The starting design is a 70-residue minibinder that sits against a PepSY domain-containing protein from Candidatus Altarchaeales. All structures and outcomes here are computed, not measured.

Target: MEKLKFADAKNIVAENLKALFNVGEFEITYVEEKEDVWKINAEFKEITSTGKRYTSALFGIDAITGEVKEFRKDYMGRF

Starting design: SEVFEYEVFSEKVLSPEEAQAVFRDALEVRLVSFKGKPAFEATMEDGNKYLLAPQKGGRWLLVKVRRREQ

Folding the sequences together gives this model.
């Protein structure tokens, strides 16, 4: 059984960012595969009701199943 | 996903667009377990916390909550 490659995990990140935030552009700032989990941090700009923000989103993706098992969005600052 | 005990104050069904607005407006979002199912906990600028649980048809259940003291 083949594990998910980075490209597969990045596609899952992109799908979730589009679905949850309507975000189409992001920068990957951290990538680690450990214990069959892809840990990926993405940074992106978004427009909210209170202004423009820099945002980070950390994903923990099961490398066997593709399930998102960890997710955390954090505010980084305004621009 | 993280597991917390919650006090529930209200529930409302959101359209996909309404849910995205909540996700974007939140300062923090994290994956949690709620009633044995995955949900997103959103912390808003005013400190209020909500759970967002997907529903059929692209809708979302928005649940206003407070974490119970552990």
């Amino acid at each position: 059984m083949e594990k998910l490659k980075f490209a597969d995990a990045k596609n899952i990140v992109a799908e979730n960012l589009k679905a949850l935030f309507n975000v189409g552009e992001f920068e990957i700032t951290y990538v680690e595969e450990k214990e069959d989990v892809w840990k990926i941090n993405a940074e992106f700009k978004e427009i909210t009701s209170t202004g423009k923000r820099y945002t980070s989103a950390l994903f923990g993706i099961d490398a066997i199943t593709g399930e998102v098992k960890e997710f955390r969005k954090d505010y980084m600052g305004r621009f | 996903s993280e597991v917390f005990e919650y006090e529930v104050f209200s529930e409302k069904v959101l359209s996909p667009e309404e849910a995205q607005a909540v996700f974007r407006d939140a300062l923090e979002v994290r994956l949690v377990s709620f009633k044995g199912k995955p949900a997103f906990e959103a912390t808003m600028e005013d400190g209020n916390k909500y759970l967002l649980a997907p529903q059929k048809g692209g809708r979302w259940l928005l649940v206003k909550v407070r974490r119970r003291e552990q």

The binder's second strand and the loop before it pair with the target's backbone at Phe71, Lys73 and Tyr75. Binder Phe23, Phe40 and Trp60 gather around target Leu20, while the end of the binder's first helix reaches target Ser49 and Arg53. Each trial edits the binder and is compared with the best design so far.

Trial 1, Asp25Ala, ranks far lower. At the end of the first helix, aspartate hydrogen-bonds to the side chain and backbone of target Ser49. Alanine's methyl group cannot, which may explain why no reliable complex is predicted.

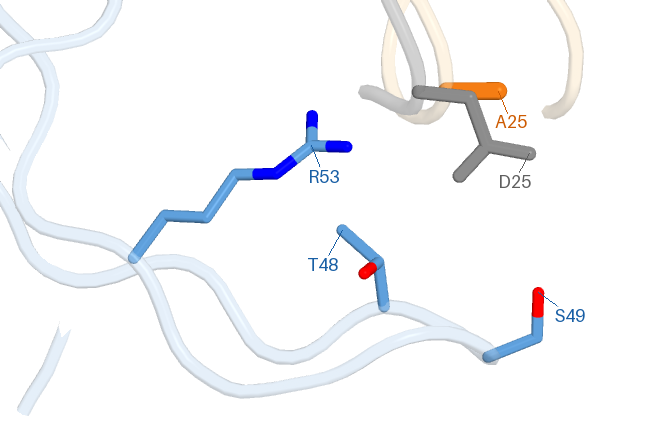
Asp25Ala beside target Thr48, Ser49 and Arg53, with the old side chain gray, the new one orange and target residues blue. These views use one predicted model apiece and draw its polar contacts as dashes; the text counts only contacts that most of the models share.

Trial 2, Asp25Glu with Phe40Tyr, is a predicted gain, and both edits are kept. The longer glutamate preserves the hydrogen bonds and adds packing against target Thr48 and Ser49. On the third strand, tyrosine covers target Leu20 and Phe71 as phenylalanine did. This trial cannot separate their effects.

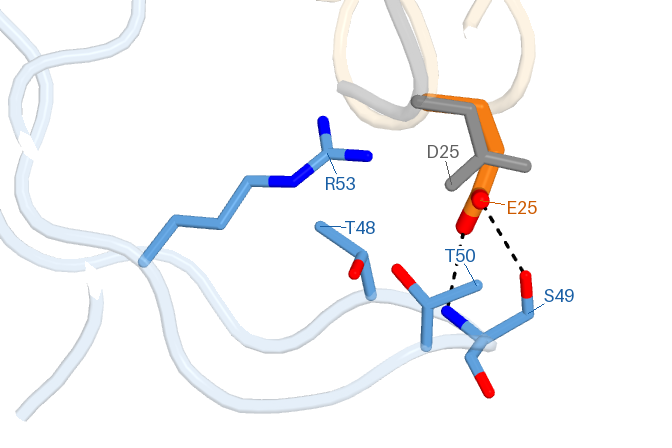
Asp25Glu near target Thr48, Ser49, Thr50 and Arg53.

In trial 3, Tyr40Val and Trp60Asp come out far behind in the prediction, without a dependable binding arrangement. Both original rings, on the third and fifth strands, lie against target Leu20. Shrinking one and replacing the other with a charge probably dismantles that hydrophobic cluster.

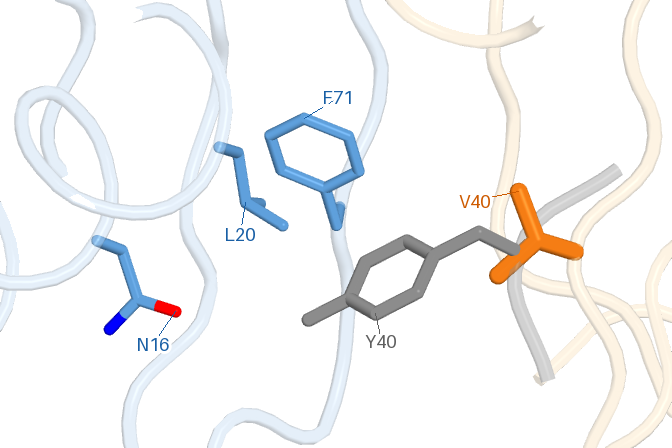
Tyr40Val with target Asn16, Leu20 and Phe71.

Trial 4 combines Phe23Ile and Ala26Tyr and ranks far lower, leaving the binder's placement uncertain. The first helix loses a ring that rested on target Leu20 and Phe21, while the following loop must fit a much larger residue. Either could be responsible.

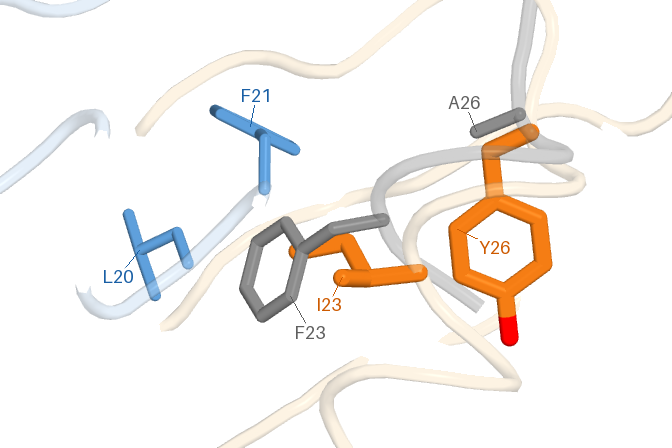
Phe23Ile and Ala26Tyr with target Leu20 and Phe21.

Trial 5, Glu25His with Leu31Gln, is a large predicted loss and yields no trustworthy complex. Histidine replaces the carboxylate bonded to target Ser49. On the second strand, glutamine puts a polar amide where leucine lay against target Lys69, Glu70 and Phe71, plausibly a poor match for the phenyl ring.

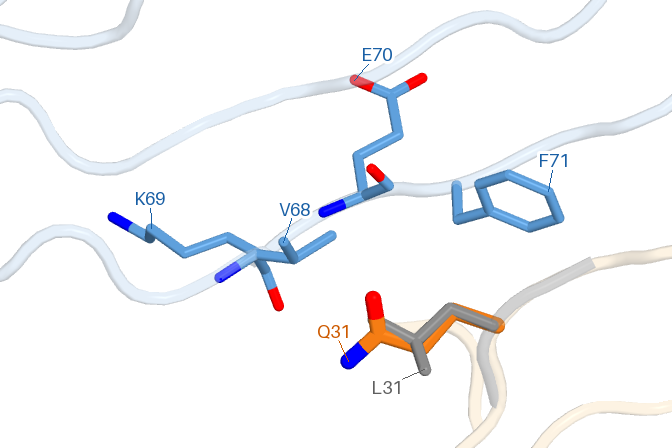
Leu31Gln, overlaid on the earlier design's pose, near target Lys69, Glu70 and Phe71.

Ala26Asp, in trial 6, is computed to be strongly unfavorable, and the binder cannot be placed reliably. This loop alanine hydrogen-bonds through its backbone to target Arg53 and Lys73. Despite those positive neighbors, there may be too little room for a carboxylate.

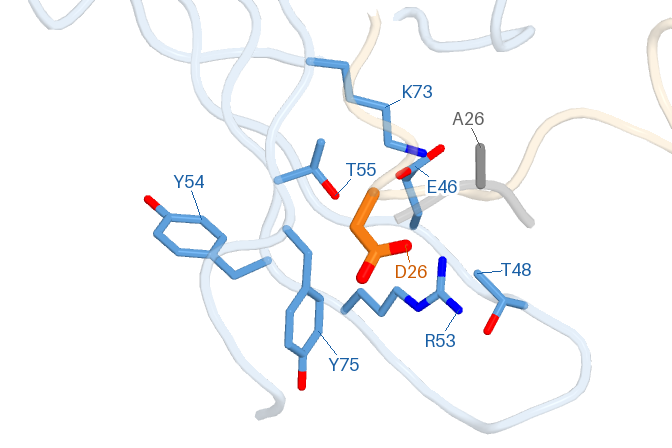
Ala26Asp, overlaid on the earlier design's pose, among target Glu46, Arg53, Lys73 and Tyr75.

Trial 7, Glu25Arg with Val29Ile, ranks lower. Arginine gives up the contacts with target Thr48 and Ser49, keeping only a backbone bond to target Arg53. On the second strand, isoleucine extends valine's packing to target Phe21, but any benefit appears to be outweighed.

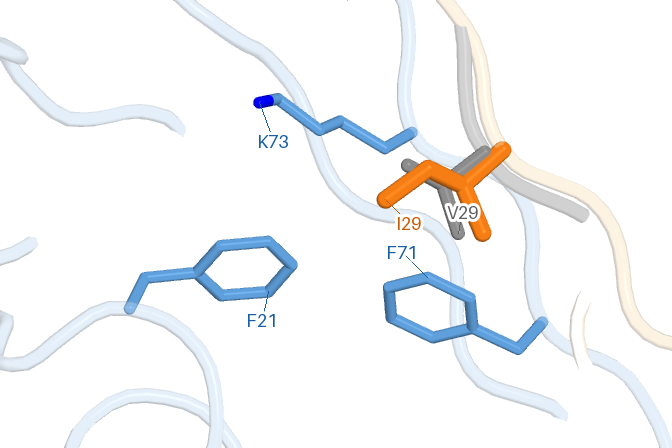
Val29Ile beside target Phe21, Phe71 and Lys73.

Trial 8 pairs Ser1Asp with Glu28Ile, for a predicted loss. The binder's first residue loses its backbone hydrogen bond to target Lys69. Isoleucine removes a second-strand negative charge close to target Asp74, but only grazes the surface, apparently offering little in return.

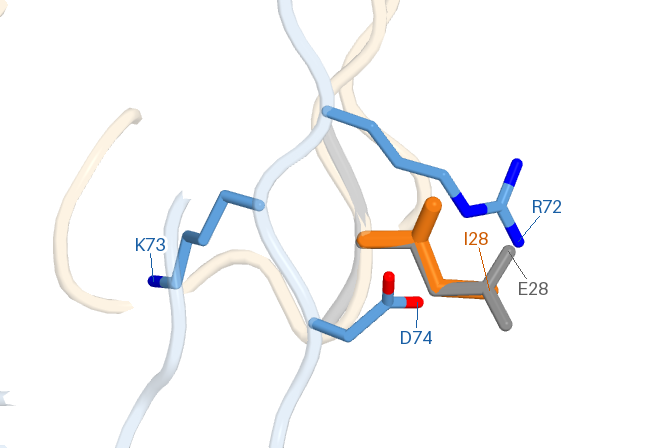
Glu28Ile near target Arg72, Lys73 and Asp74.

In trial 9, Phe23Trp and Glu25His rank far lower, with no convincing complex. Tryptophan may be too bulky for phenylalanine's place against target Leu20 and Phe21. However, histidine again displaces the acid facing target Ser49, so tryptophan's own effect is unknown.

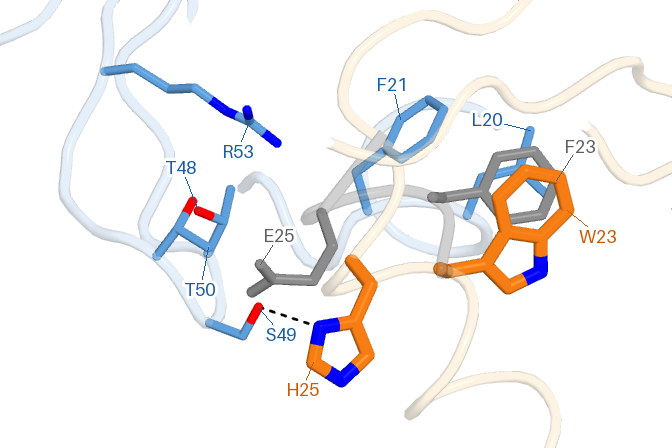
Glu25His and Phe23Trp with target Leu20, Phe21, Ser49 and Arg53.

Trial 10, Leu27Trp, comes out behind in the prediction. This loop position keeps its packing and backbone bond with target Tyr75. Elsewhere, binder Glu28 gains a salt bridge to target Arg72, but binder Glu45 loses those to target Arg53 and Arg78, suggesting that the large ring disturbs nearby charge pairs.

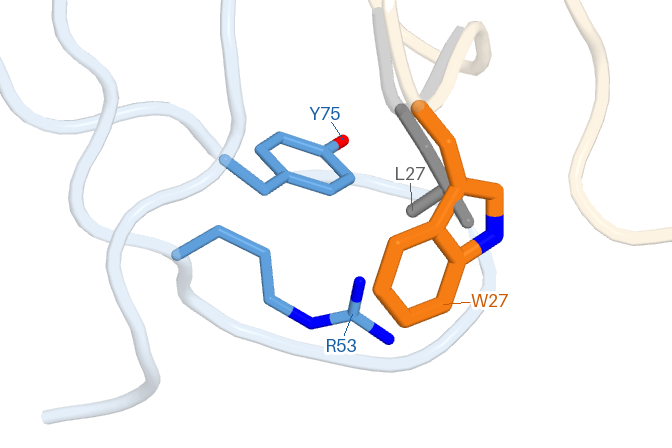
Leu27Trp beside target Arg53 and Tyr75.

Glu25Leu and Glu45Gln bring a large predicted loss in trial 11. Leucine cannot reproduce the hydrogen bonds to target Ser49. Glutamine, in a binder loop, loses the bond to target Thr50 and the salt bridges to target Arg53 and Arg78. This polar, positive patch seems to prefer acids.

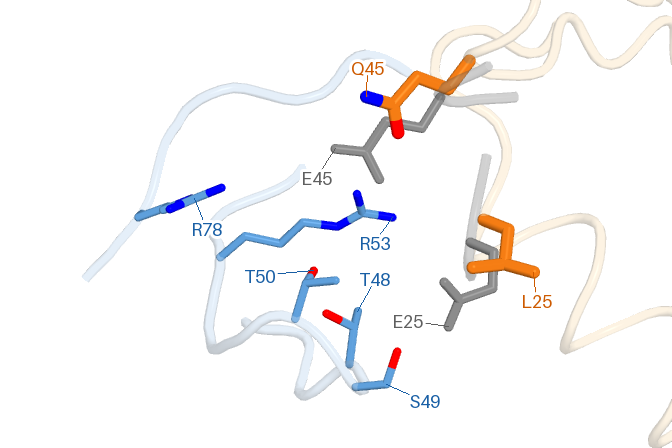
Glu25Leu and Glu45Gln with target Ser49, Thr50, Arg53 and Arg78.

Trial 12, Arg30Ile, ranks higher and is carried forward. The second-strand arginine held a positive charge beside target Arg72. Isoleucine packs against that residue instead, and binder Glu28 forms a salt bridge with it. Trading repulsion for packing probably explains the gain, and isoleucine's branched shape also suits a strand.

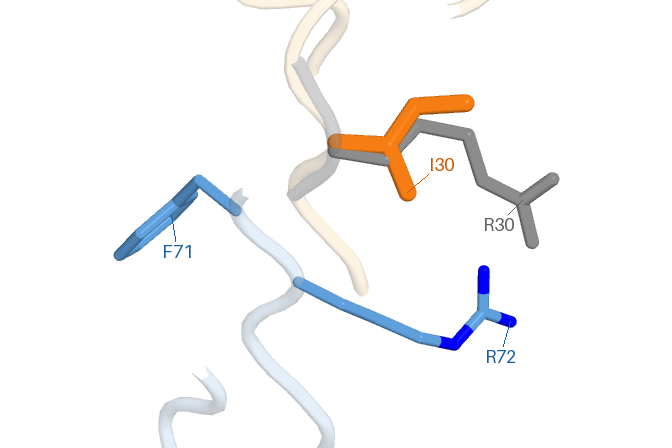
Arg30Ile beside target Phe71 and Arg72.

Trial 13, Phe4Tyr with Ile30Arg, is computed to be unfavorable. Neither ring at binder loop position 4 contacts the target consistently. The likelier cause is the returning arginine, which restores the like-charge pair with target Arg72 as binder Glu28 loses its salt bridge.

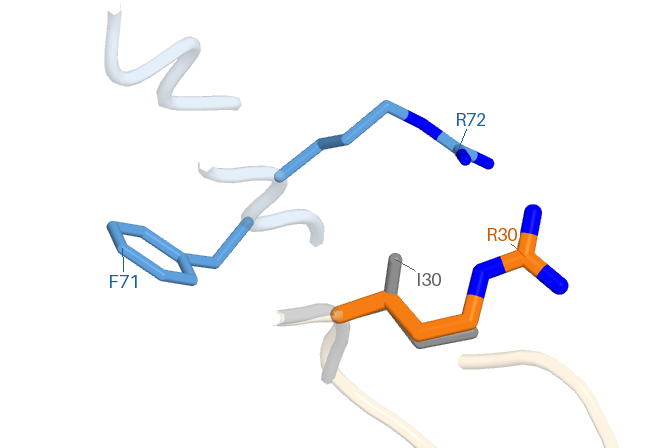
Ile30Arg beside target Phe71 and Arg72.

In trial 14, Glu25Asp ranks about level, and glutamate stays. Aspartate retains the hydrogen bonds to target Ser49 without the packing against target Thr48 and Ser49. The bonds therefore seem more important than length, hinting that Phe40Tyr contributed in trial 2.

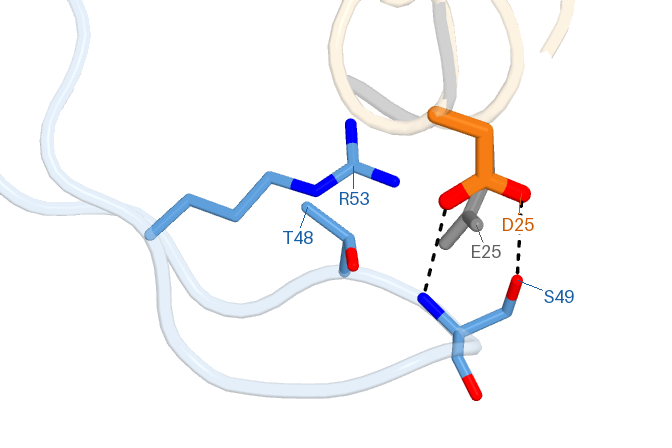
Glu25Asp near target Thr48, Ser49 and Arg53.

Trial 15, Arg24Leu, is a predicted loss. In the best design so far, this first-helix arginine lies against target Glu46 and Ile47 and hydrogen-bonds to the latter's backbone. Leucine touches target Glu46 and Thr48, but its side chain cannot donate that bond, a plausible cost.

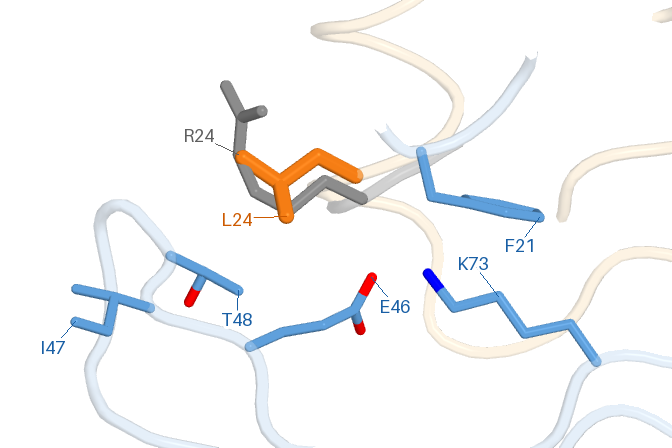
Arg24Leu among target Phe21, Glu46, Ile47, Thr48 and Lys73.

Pro16Gln and Leu27Pro, in trial 16, come out ahead in the prediction and are both kept. In the first helix, glutamine bonds to the backbone of target Ala19, where proline had no lasting contact. The new proline preserves leucine's contacts with target Tyr75 and may stiffen the loop. The backbones of binder Arg24 and Glu25 also bond to target Tyr75, with Glu25 releasing target Arg53. Neither edit can be credited alone.

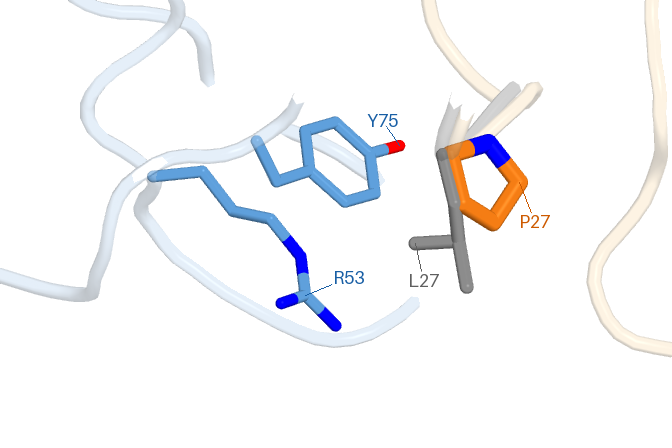
Leu27Pro beside target Arg53 and Tyr75.

Trial 17, Pro27Tyr with Ile30Tyr, ranks far lower. The tyrosines still meet target Tyr75 and Arg72, respectively. Yet binder Arg24 and Glu25 lose their backbone bonds to target Tyr75, as does binder Ser1 to target Lys69, so the added bulk may shift the binder.

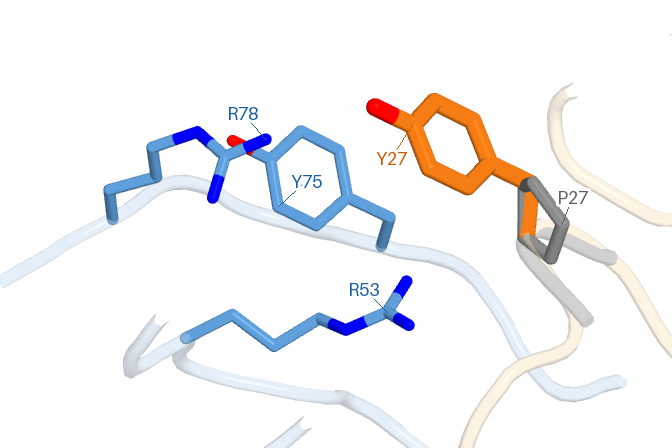
Pro27Tyr near target Arg53, Tyr75 and Arg78.

Trial 18, Gln20Leu with Glu28Tyr, is computed to be strongly unfavorable. In the first helix, leucine forfeits glutamine's hydrogen bonds to the backbones of target Lys18 and Ala19. Tyrosine rests against target Asp74 but gives up the salt bridge to target Arg72. Either loss of polar contact could matter.

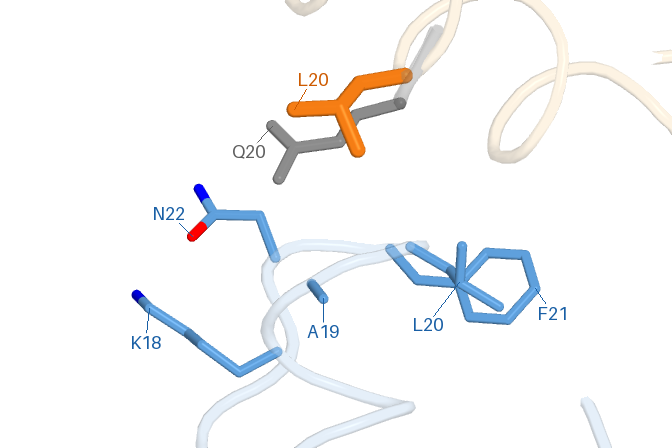
Gln20Leu with target Lys18, Ala19, Leu20 and Asn22.

The overall best is the design from trial 16, carrying Pro16Gln, Asp25Glu, Leu27Pro, Arg30Ile and Phe40Tyr. It ranks far higher than the start, and its interface is predicted with confidence.

Final design: SEVFEYEVFSEKVLSQEEAQAVFREAPEVILVSFKGKPAYEATMEDGNKYLLAPQKGGRWLLVKVRRREQ

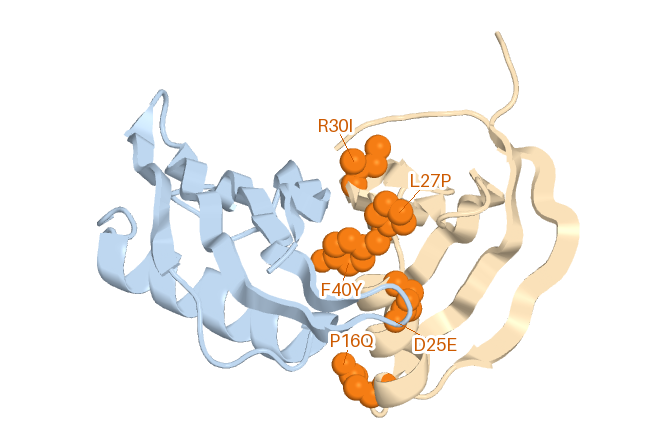
The final complex, with the target pale blue, the binder pale orange and side chains that differ from the start as orange spheres.

Against this target, the predictions favor a paired strand backed by hydrophobic side chains. Binder Phe23, Val29, Leu31, Tyr40 and Trp60 cover the patch formed by target Leu20, Phe21 and Phe71, although none was edited alone. Single edits support aspartate or glutamate at binder position 25 for target Ser49, isoleucine over arginine at 30 beside target Arg72, arginine over leucine at 24, and alanine over aspartate at 26.

Paired edits point less firmly to glutamines at binder positions 16 and 20 for bonding to the target helix's backbone, proline at 27, and glutamates at 28 and 45 opposite the target's arginines. The predictions favor avoiding a positive charge at 30, large rings at 27, loss of the acid at 25, and small or strongly polar replacements in the hydrophobic cluster.